# Redesigning a nanobody against a MarR-type protein

The target was an HTH marR-type domain-containing protein from Methanobacteriaceae.

Target sequence: MPFEDIPTAPFISIIYREHAKYINENVKQEELSFGLHPLLIIIYRNDGISQEQLAEALHLNESTITRNLKKLEDKGLIEKIKDKRKKIIKVTPKGGNIAQKVMNYDAMWDEKIKENLTDEEYDNFLKILRKISEDLI

Starting nanobody, numbered sequentially along the chain: QVQLVESGGGLVQPGGRLRLSCAASGFTFEDFSMQWYRQSPGTERELVAAIYAKDDSIDYGDSVKGRFTISRDNAKTTVYLEMNSLKPEDTATYYCSAFDGNRFYWGRGTQVTVSS

Modelled complex:
């Protein structure tokens, strides 16, 4: 059996690269790269979210969030609005359309990876991923 | 429980027309995006058309753009696929799907065969 006795890191790397490739191939005409799609989706699901809330949700530093928000703003996908004491982030109509497309492709990736798994295997996989991720952050 | 029932498939000659219907129940219809996917033996499912929940915006797969039209009737909780200028390459099982923002729900599929 290939990869017998190999620890977790190579498999995580394979899954990450294949997911990135899938997203990039399916959304390249929207000019939205892999690293930007989670940001757009969270803004779409949480219209009016602050930059601080985004950094917390994605576990990214402020400079990375600022740079990526600028990219989305330059593409016309989001806008920053001053709401009393803070700046909030809203998706534009163009951004909302693209977010819905990307959410479908992202969910279709899950359909692809569970195609050869039982429901129990997939549910356990998700449970373990959440547990490990929560412990690392 | 979410139910999706496709109908309208069949055998048709190249250049022909078909209309597929998908009757939906068990959810708040207008809150879900609705799609048609298709699959031929030995291939992955591919998006044919989607109509999105929030703004009713529409997306088509490249191979069907200009020939197929998706629409939805919220009062009848039904989504349609009008298929024109059918080609042998359109032969597939067509699946209706509903997407709640997190997961897909699938119908059983309806067969479309385009052959002389």
């Amino acid at each position: 059996m290939p990869f017998e006795d190999i620890p977790t890191a190579p498999f995580i790397s394979i899954i990450y690269r294949e997911h990135a490739k899938y997203i990039n191939e399916n959304v390249k005409q929207e000019e939205l790269s892999f690293g930007l799609h989670p940001l757009l989706i969270i803004i779409y699901r949480n219209d009016g979210i602050s930059q601080e809330q985004l950094a917390e949700a994605l576990h990214l530093n402020e400079s990375t969030i600022t740079r990526n928000l600028k990219k989305l703003e330059d593409k016309g996908l989001i806008e920053k609005i001053k709401d009393k004491r803070k700046k909030i982030i809203k998706v534009t109509p163009k951004g909302g359309n693209i977010a819905q497309k990307v959410m479908n492709y992202d969910a279709m990736w899950d359909e692809k990876i569970k195609e050869n798994l039982t429901d129990e295997e997939y549910d356990n996989f998700l449970k373990i991923l959440r547990k490990i991720s929560e412990d690392l952050i | 429980q979410v139910q999706l029932v496709e109908s309208g498939g069949g055998l048709v000659q190249p250049g022909g027309r078909l209309r597929l219907s998908c009757a939906a129940s068990g959810f708040t219809f207008e809150d879900f995006s609705m799609q048609w996917y298709r699959q031929s033996p030995g291939t992955e499912r591919e998006l044919v058309a989607a109509i999105y929940a929030k703004d009713d915006s529409i997306d088509y797969g490249d191979s069907v753009k200009g020939r197929f039209t998706i629409s939805r009737d919220n009062a009848k909780t039904t989504v349609y696929l009008e298929m024109n200028s059918l080609k042998p390459e359109d032969t597939a099982t067509y699946y209706c799907s509903a997407f709640d923002g997190n997961r897909f729900y699938w119908g059983r599929g309806t067969q479309v065969t385009v052959s002389s």

All structures and binding outcomes here were computed, with no experiment behind them.

## Y52H/G101V

The predicted effect of Y52H/G101V on binding was strongly negative. In the starting nanobody, Y52 of CDR2 lay against target Q100 and K101, and G101 of CDR3 hydrogen-bonded through its backbone to target R45. The variant could not be placed reliably, so neither replacement could be singled out.

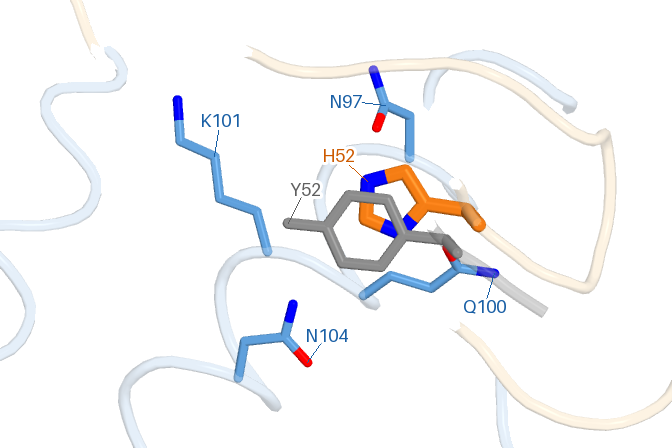
Y52H beside target Q100 and K101, with the old side chain gray, the new one orange and target residues blue. The close-ups each come from a single predicted structure, whose polar contacts are dashed; the description keeps to bonds found in a majority of the models.

## A53L/N102W

Bottom line on A53L/N102W: predicted binding was about the same, and the working design stayed. CDR2 position 53 kept its backbone hydrogen bond to target Q100. In CDR3, tryptophan traded asparagine's hydrogen bond to target R45 for packing against it, perhaps an even exchange.

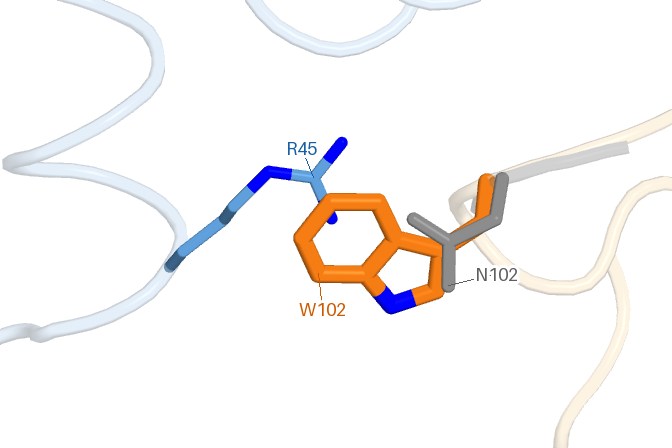
N102W next to target R45.

## Y52N/F104L

Under Y52N/F104L, interaction with the target was predicted to be disfavoured. Binder N52 hydrogen-bonded to target Q100 but no longer reached K101, while leucine in CDR3 kept target A107 and M108 and let go of N104. Binder Q35 gained a hydrogen bond to target N104, and binder S57 lost its bond to target N97. The smaller side chains may have covered too little surface.

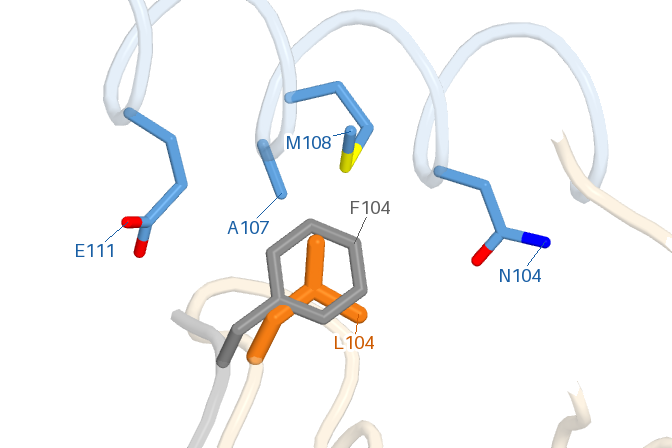
F104L with target N104, A107, M108 and E111.

## Q35Y/K54F

The computed effect of Q35Y/K54F was sharply negative. Q35 in CDR1 had only grazed target N104, as K54 in CDR2 had target Y44 and Q100. With aromatic rings at both positions, no credible complex emerged, a result those faint contacts did not explain.

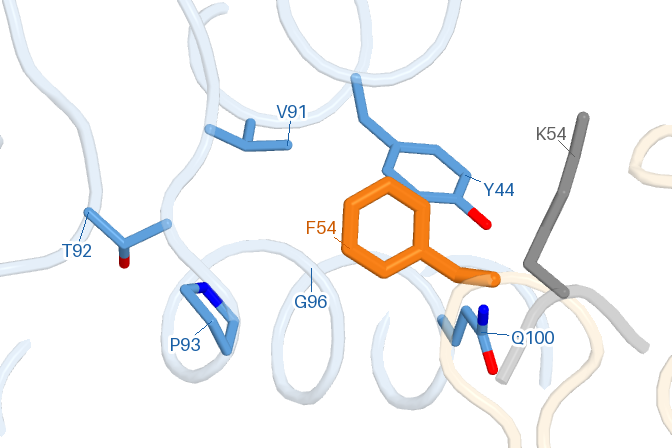
K54F near target Y44 and Q100.

## D55Y

For D55Y, the bottom line was improved predicted binding. This CDR2 position gave up a hydrogen bond to target Q100 and settled against target P93 and G96, while the backbone of binder K54 picked up Q100. Proline and glycine offer a largely nonpolar surface, which probably suited a ring better than a carboxylate. This became the working design.

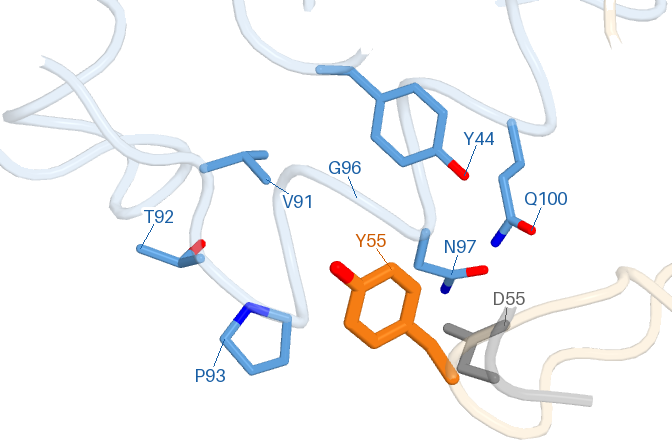
D55Y beside target P93, G96 and Q100.

## Y52E

With Y52E, the modelled interaction was heavily disfavoured. The tyrosine had rested on target Q100, K101 and N104, and glutamate left no dependable binding arrangement. An acid near a lysine might look attractive, but it apparently could not stand in for the ring's packing.

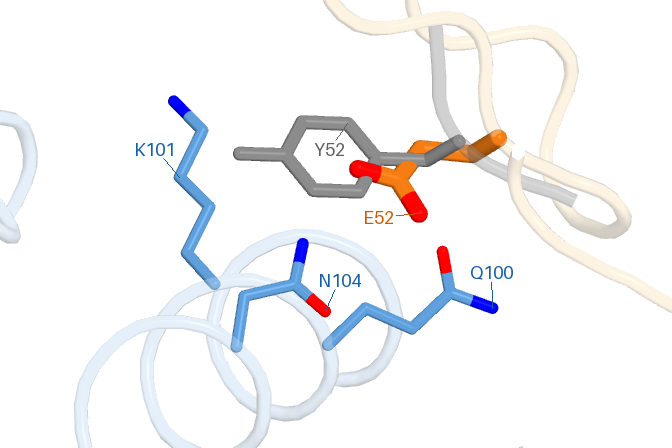
Y52E among target Q100, K101 and N104.

## Y52Q/Y55H

Y52Q/Y55H had a large negative effect on predicted binding. It removed the tyrosine lying on target Q100, K101 and N104 together with the one covering P93 and G96. No trustworthy structure remained to help divide the blame.

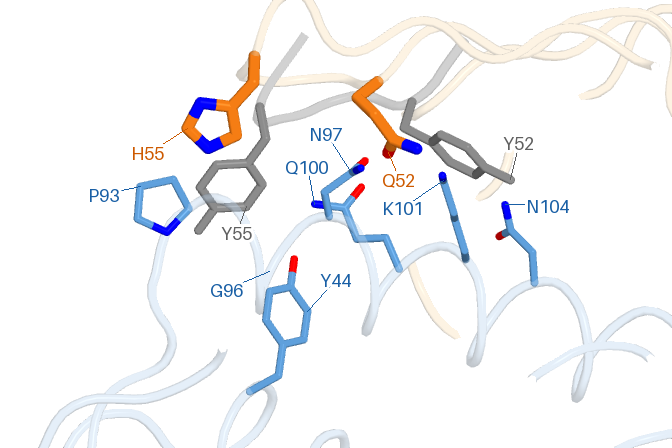
Y52Q/Y55H with target P93, G96, Q100 and K101.

## Q35N/S57G

Bottom line on Q35N/S57G: better predicted binding, and both replacements entered the working design. Binder N35 turned a glancing contact with target N104 into a hydrogen bond. In CDR2, glycine bonded to target N97 as serine had, now through its backbone. Binder S33 gained a hydrogen bond to target Q100 as binder K54 lost its own. Either replacement could have supplied the gain.

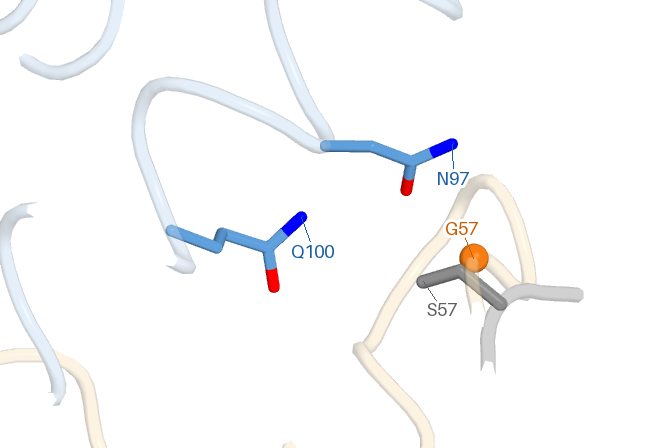
S57G beside target N97 and Q100.

## N102Y/F104L

Under N102Y/F104L, the computed interaction was favoured, and both were carried forward. Tyrosine kept the hydrogen bond to target R45 and added packing against it. Leucine held target A107 and M108 while releasing N104 and E111. Binder K54 reached target Y44 and regained Q100 from binder S33, and binder Y55 extended to target V91. F104L had earlier appeared in a losing pair, so its own contribution was uncertain.

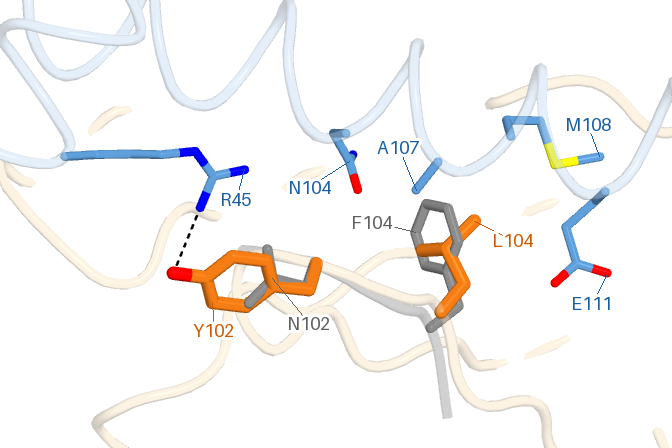
N102Y/F104L with target R45, A107 and M108.

## Y102F/L104E

The effect of Y102F/L104E on modelled binding was negative. Phenylalanine still leaned on target R45 but had no hydroxyl to bond with it. Glutamate left target M108 and scarcely met A107, suggesting that charge suited this nonpolar patch poorly. Binder K54 also lost target Y44 and Q100.

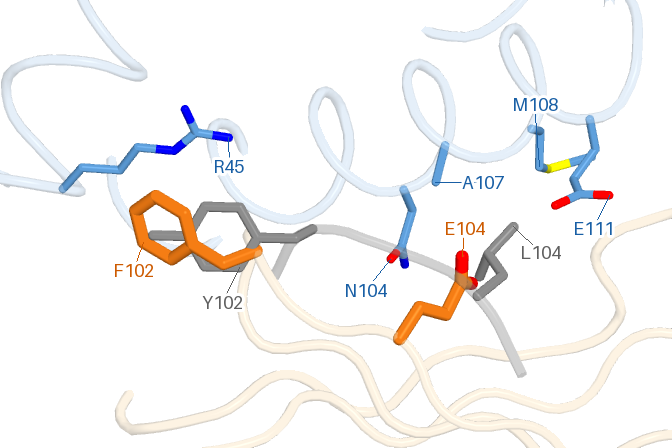
Y102F/L104E near target R45, A107, M108 and E111.

## G57S/G101A

G57S/G101A came down to poorer predicted binding. The two positions still hydrogen-bonded to target N97 and R45, respectively, and binder D62 gained a salt bridge with target K28. However, binder Y55 lost target V91 and its backbone bond to N97, and binder K54 lost target Y44. Even small side chains may have shifted the loops.

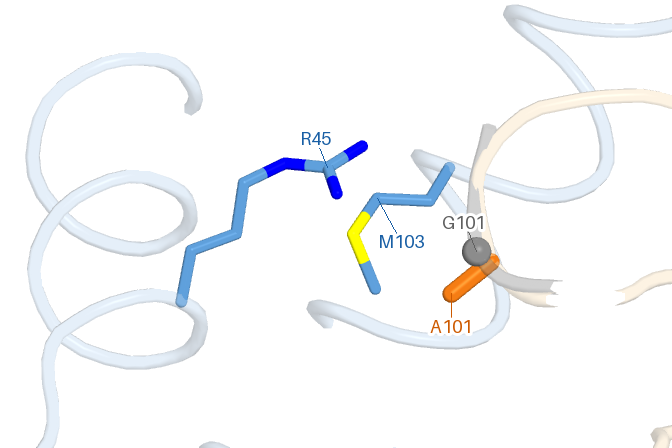
G101A beside target R45 and M103.

## Y55D/Y102N

With Y55D/Y102N, binding was predicted to be strongly disfavoured. Aspartate gave up the ring's hold on target V91, P93 and G96, and binder positions 55 and 57 both lost their backbone bonds to target N97. Asparagine still bonded to target R45, though without the packing, so position 55 seemed the likelier cause.

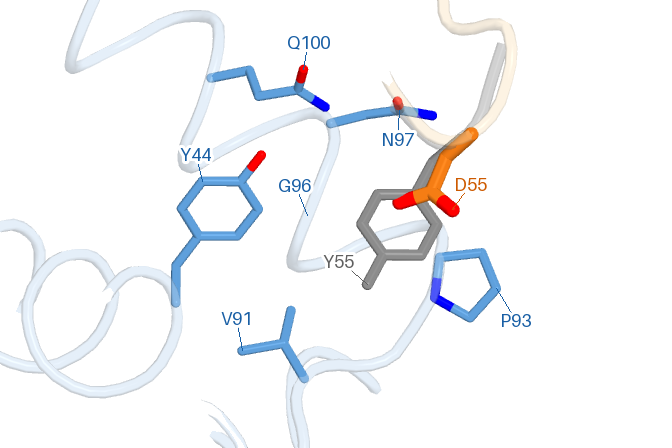
Y55D with target V91, P93, G96 and N97.

## Y55L/Y102E

The expected effect of Y55L/Y102E on binding was negative. Leucine retained target P93, G96 and the backbone bond to N97, but missed V91. Glutamate formed a salt bridge with target R45 in place of tyrosine's bond and packing, while binder D59 came near the like-charged target E31. The new charge pair apparently did not make up the difference.

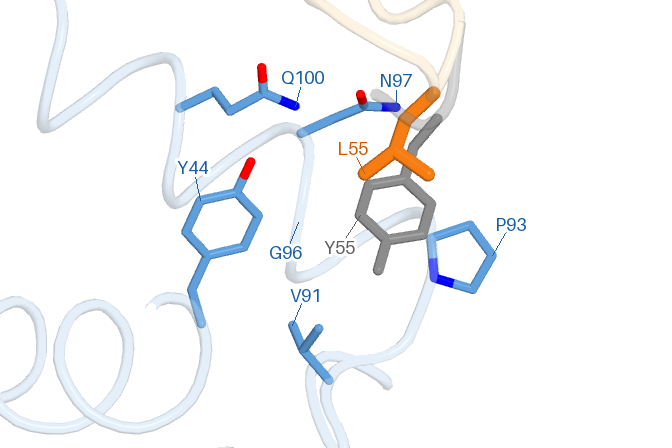
Y55L against target V91, P93, G96 and N97.

## Y55D/L104M

Bottom line on Y55D/L104M: much poorer predicted binding. Aspartate made no lasting target contact where tyrosine had covered V91, P93 and G96. Methionine kept target A107 but lost M108. Both variants restoring binder D55 had fared very badly, again pointing to that position.

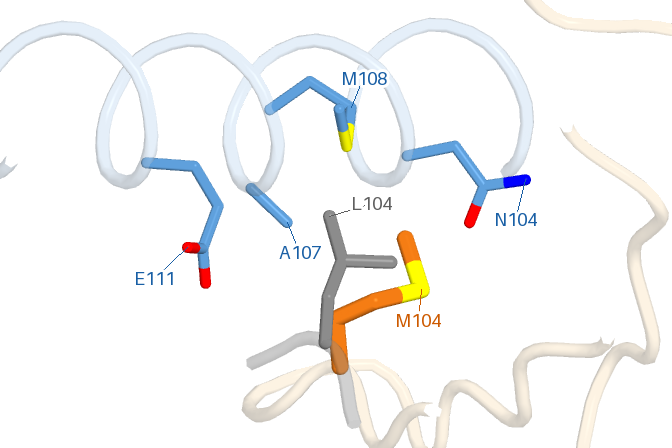
L104M beside target A107 and M108.

## G57I

Under G57I, the modelled interaction was severely disfavoured. Isoleucine pressed against target N97, but the backbone bonds to that residue from binder positions 55 and 57 disappeared, and Y55 slipped off target V91. The branched side chain probably kept the loop from lying close.

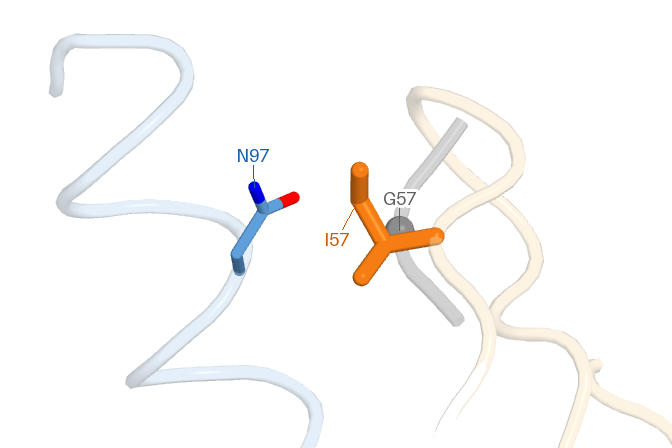
G57I next to target N97.

## K54R/Y102N

The predicted effect of K54R/Y102N was roughly neutral, leaving the working design unchanged. Arginine reproduced lysine's contact with target Y44 and backbone bond to Q100. Asparagine kept the hydrogen bond to target R45, suggesting that the ring at binder position 102 mattered little, unless arginine offset its loss.

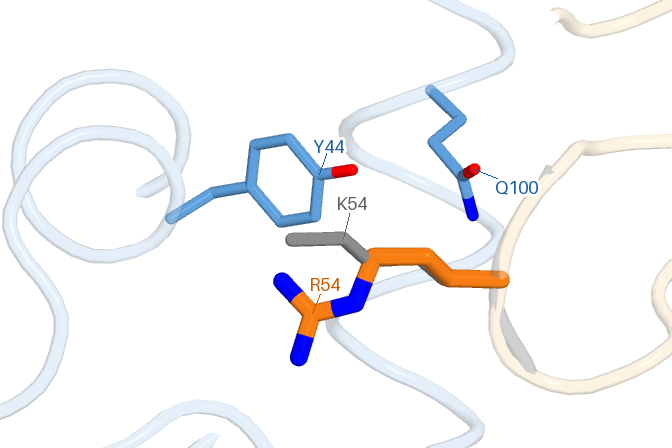
K54R with target Y44 and Q100.

## K54P/Y55R

For K54P/Y55R, the bottom line was far weaker predicted binding. Proline only brushed target Y44 and Q100, arginine abandoned target V91 and P93, and the backbone bonds from binder positions 54, 55 and 57 vanished. Proline's rigid backbone, arginine's charge or both may have unseated CDR2.

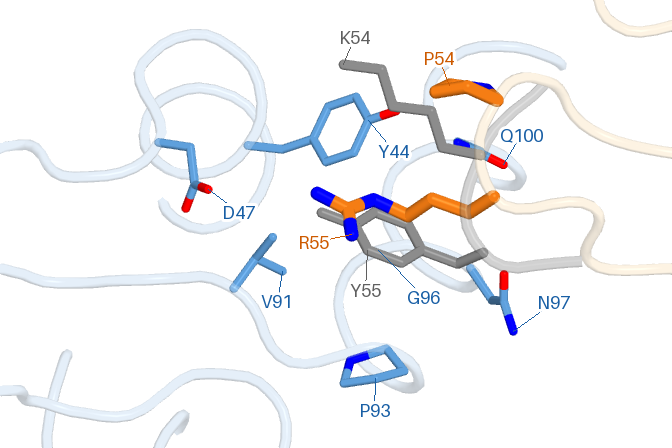
K54P/Y55R near target Y44, G96, N97 and Q100.

## Q35N/D55Y/S57G/N102Y/F104L

The best design overall carried these five replacements. Its predicted binding was far better than that of the starting nanobody, and its interface was modelled with confidence.

Final sequence: QVQLVESGGGLVQPGGRLRLSCAASGFTFEDFSMNWYRQSPGTERELVAAIYAKYDGIDYGDSVKGRFTISRDNAKTTVYLEMNSLKPEDTATYYCSAFDGYRLYWGRGTQVTVSS

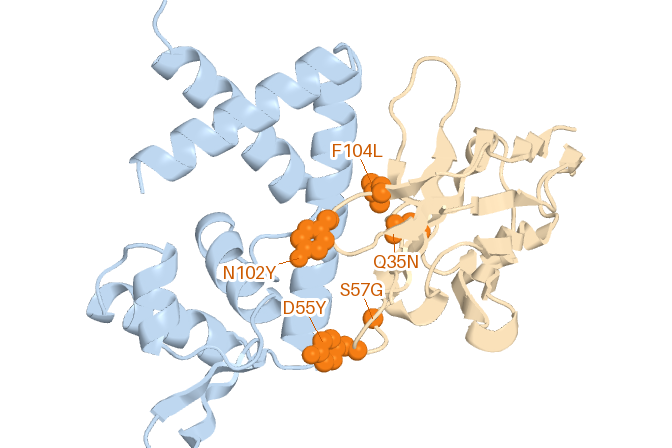
The final complex, with the target pale blue, the binder pale orange and the side chains changed from the start as orange spheres.

So what did this target want? Above all, the predictions favoured a close-fitting CDR2: tyrosine at 52 across target Q100 and K101, tyrosine at 55 over target V91, P93 and G96, and glycine at 57 with its backbone bonded to target N97. In CDR1, asparagine at 35 supplied a hydrogen bond to target N104, though it was never tested alone.

In CDR3, they favoured a nonpolar side chain such as leucine at 104 for target A107 and M108, with glycine at 101 and a neutral hydrogen-bonding residue at 102 for target R45, all inferred from paired replacements. Binder F99, Y37 and W106 also lay along the target's M103 to E111 stretch, and binder E44 paired with target K112, but none was varied.

The predictions argued against giving up either CDR2 tyrosine, adding bulk at binder position 57, or placing charge at binder positions 52, 55 or 104.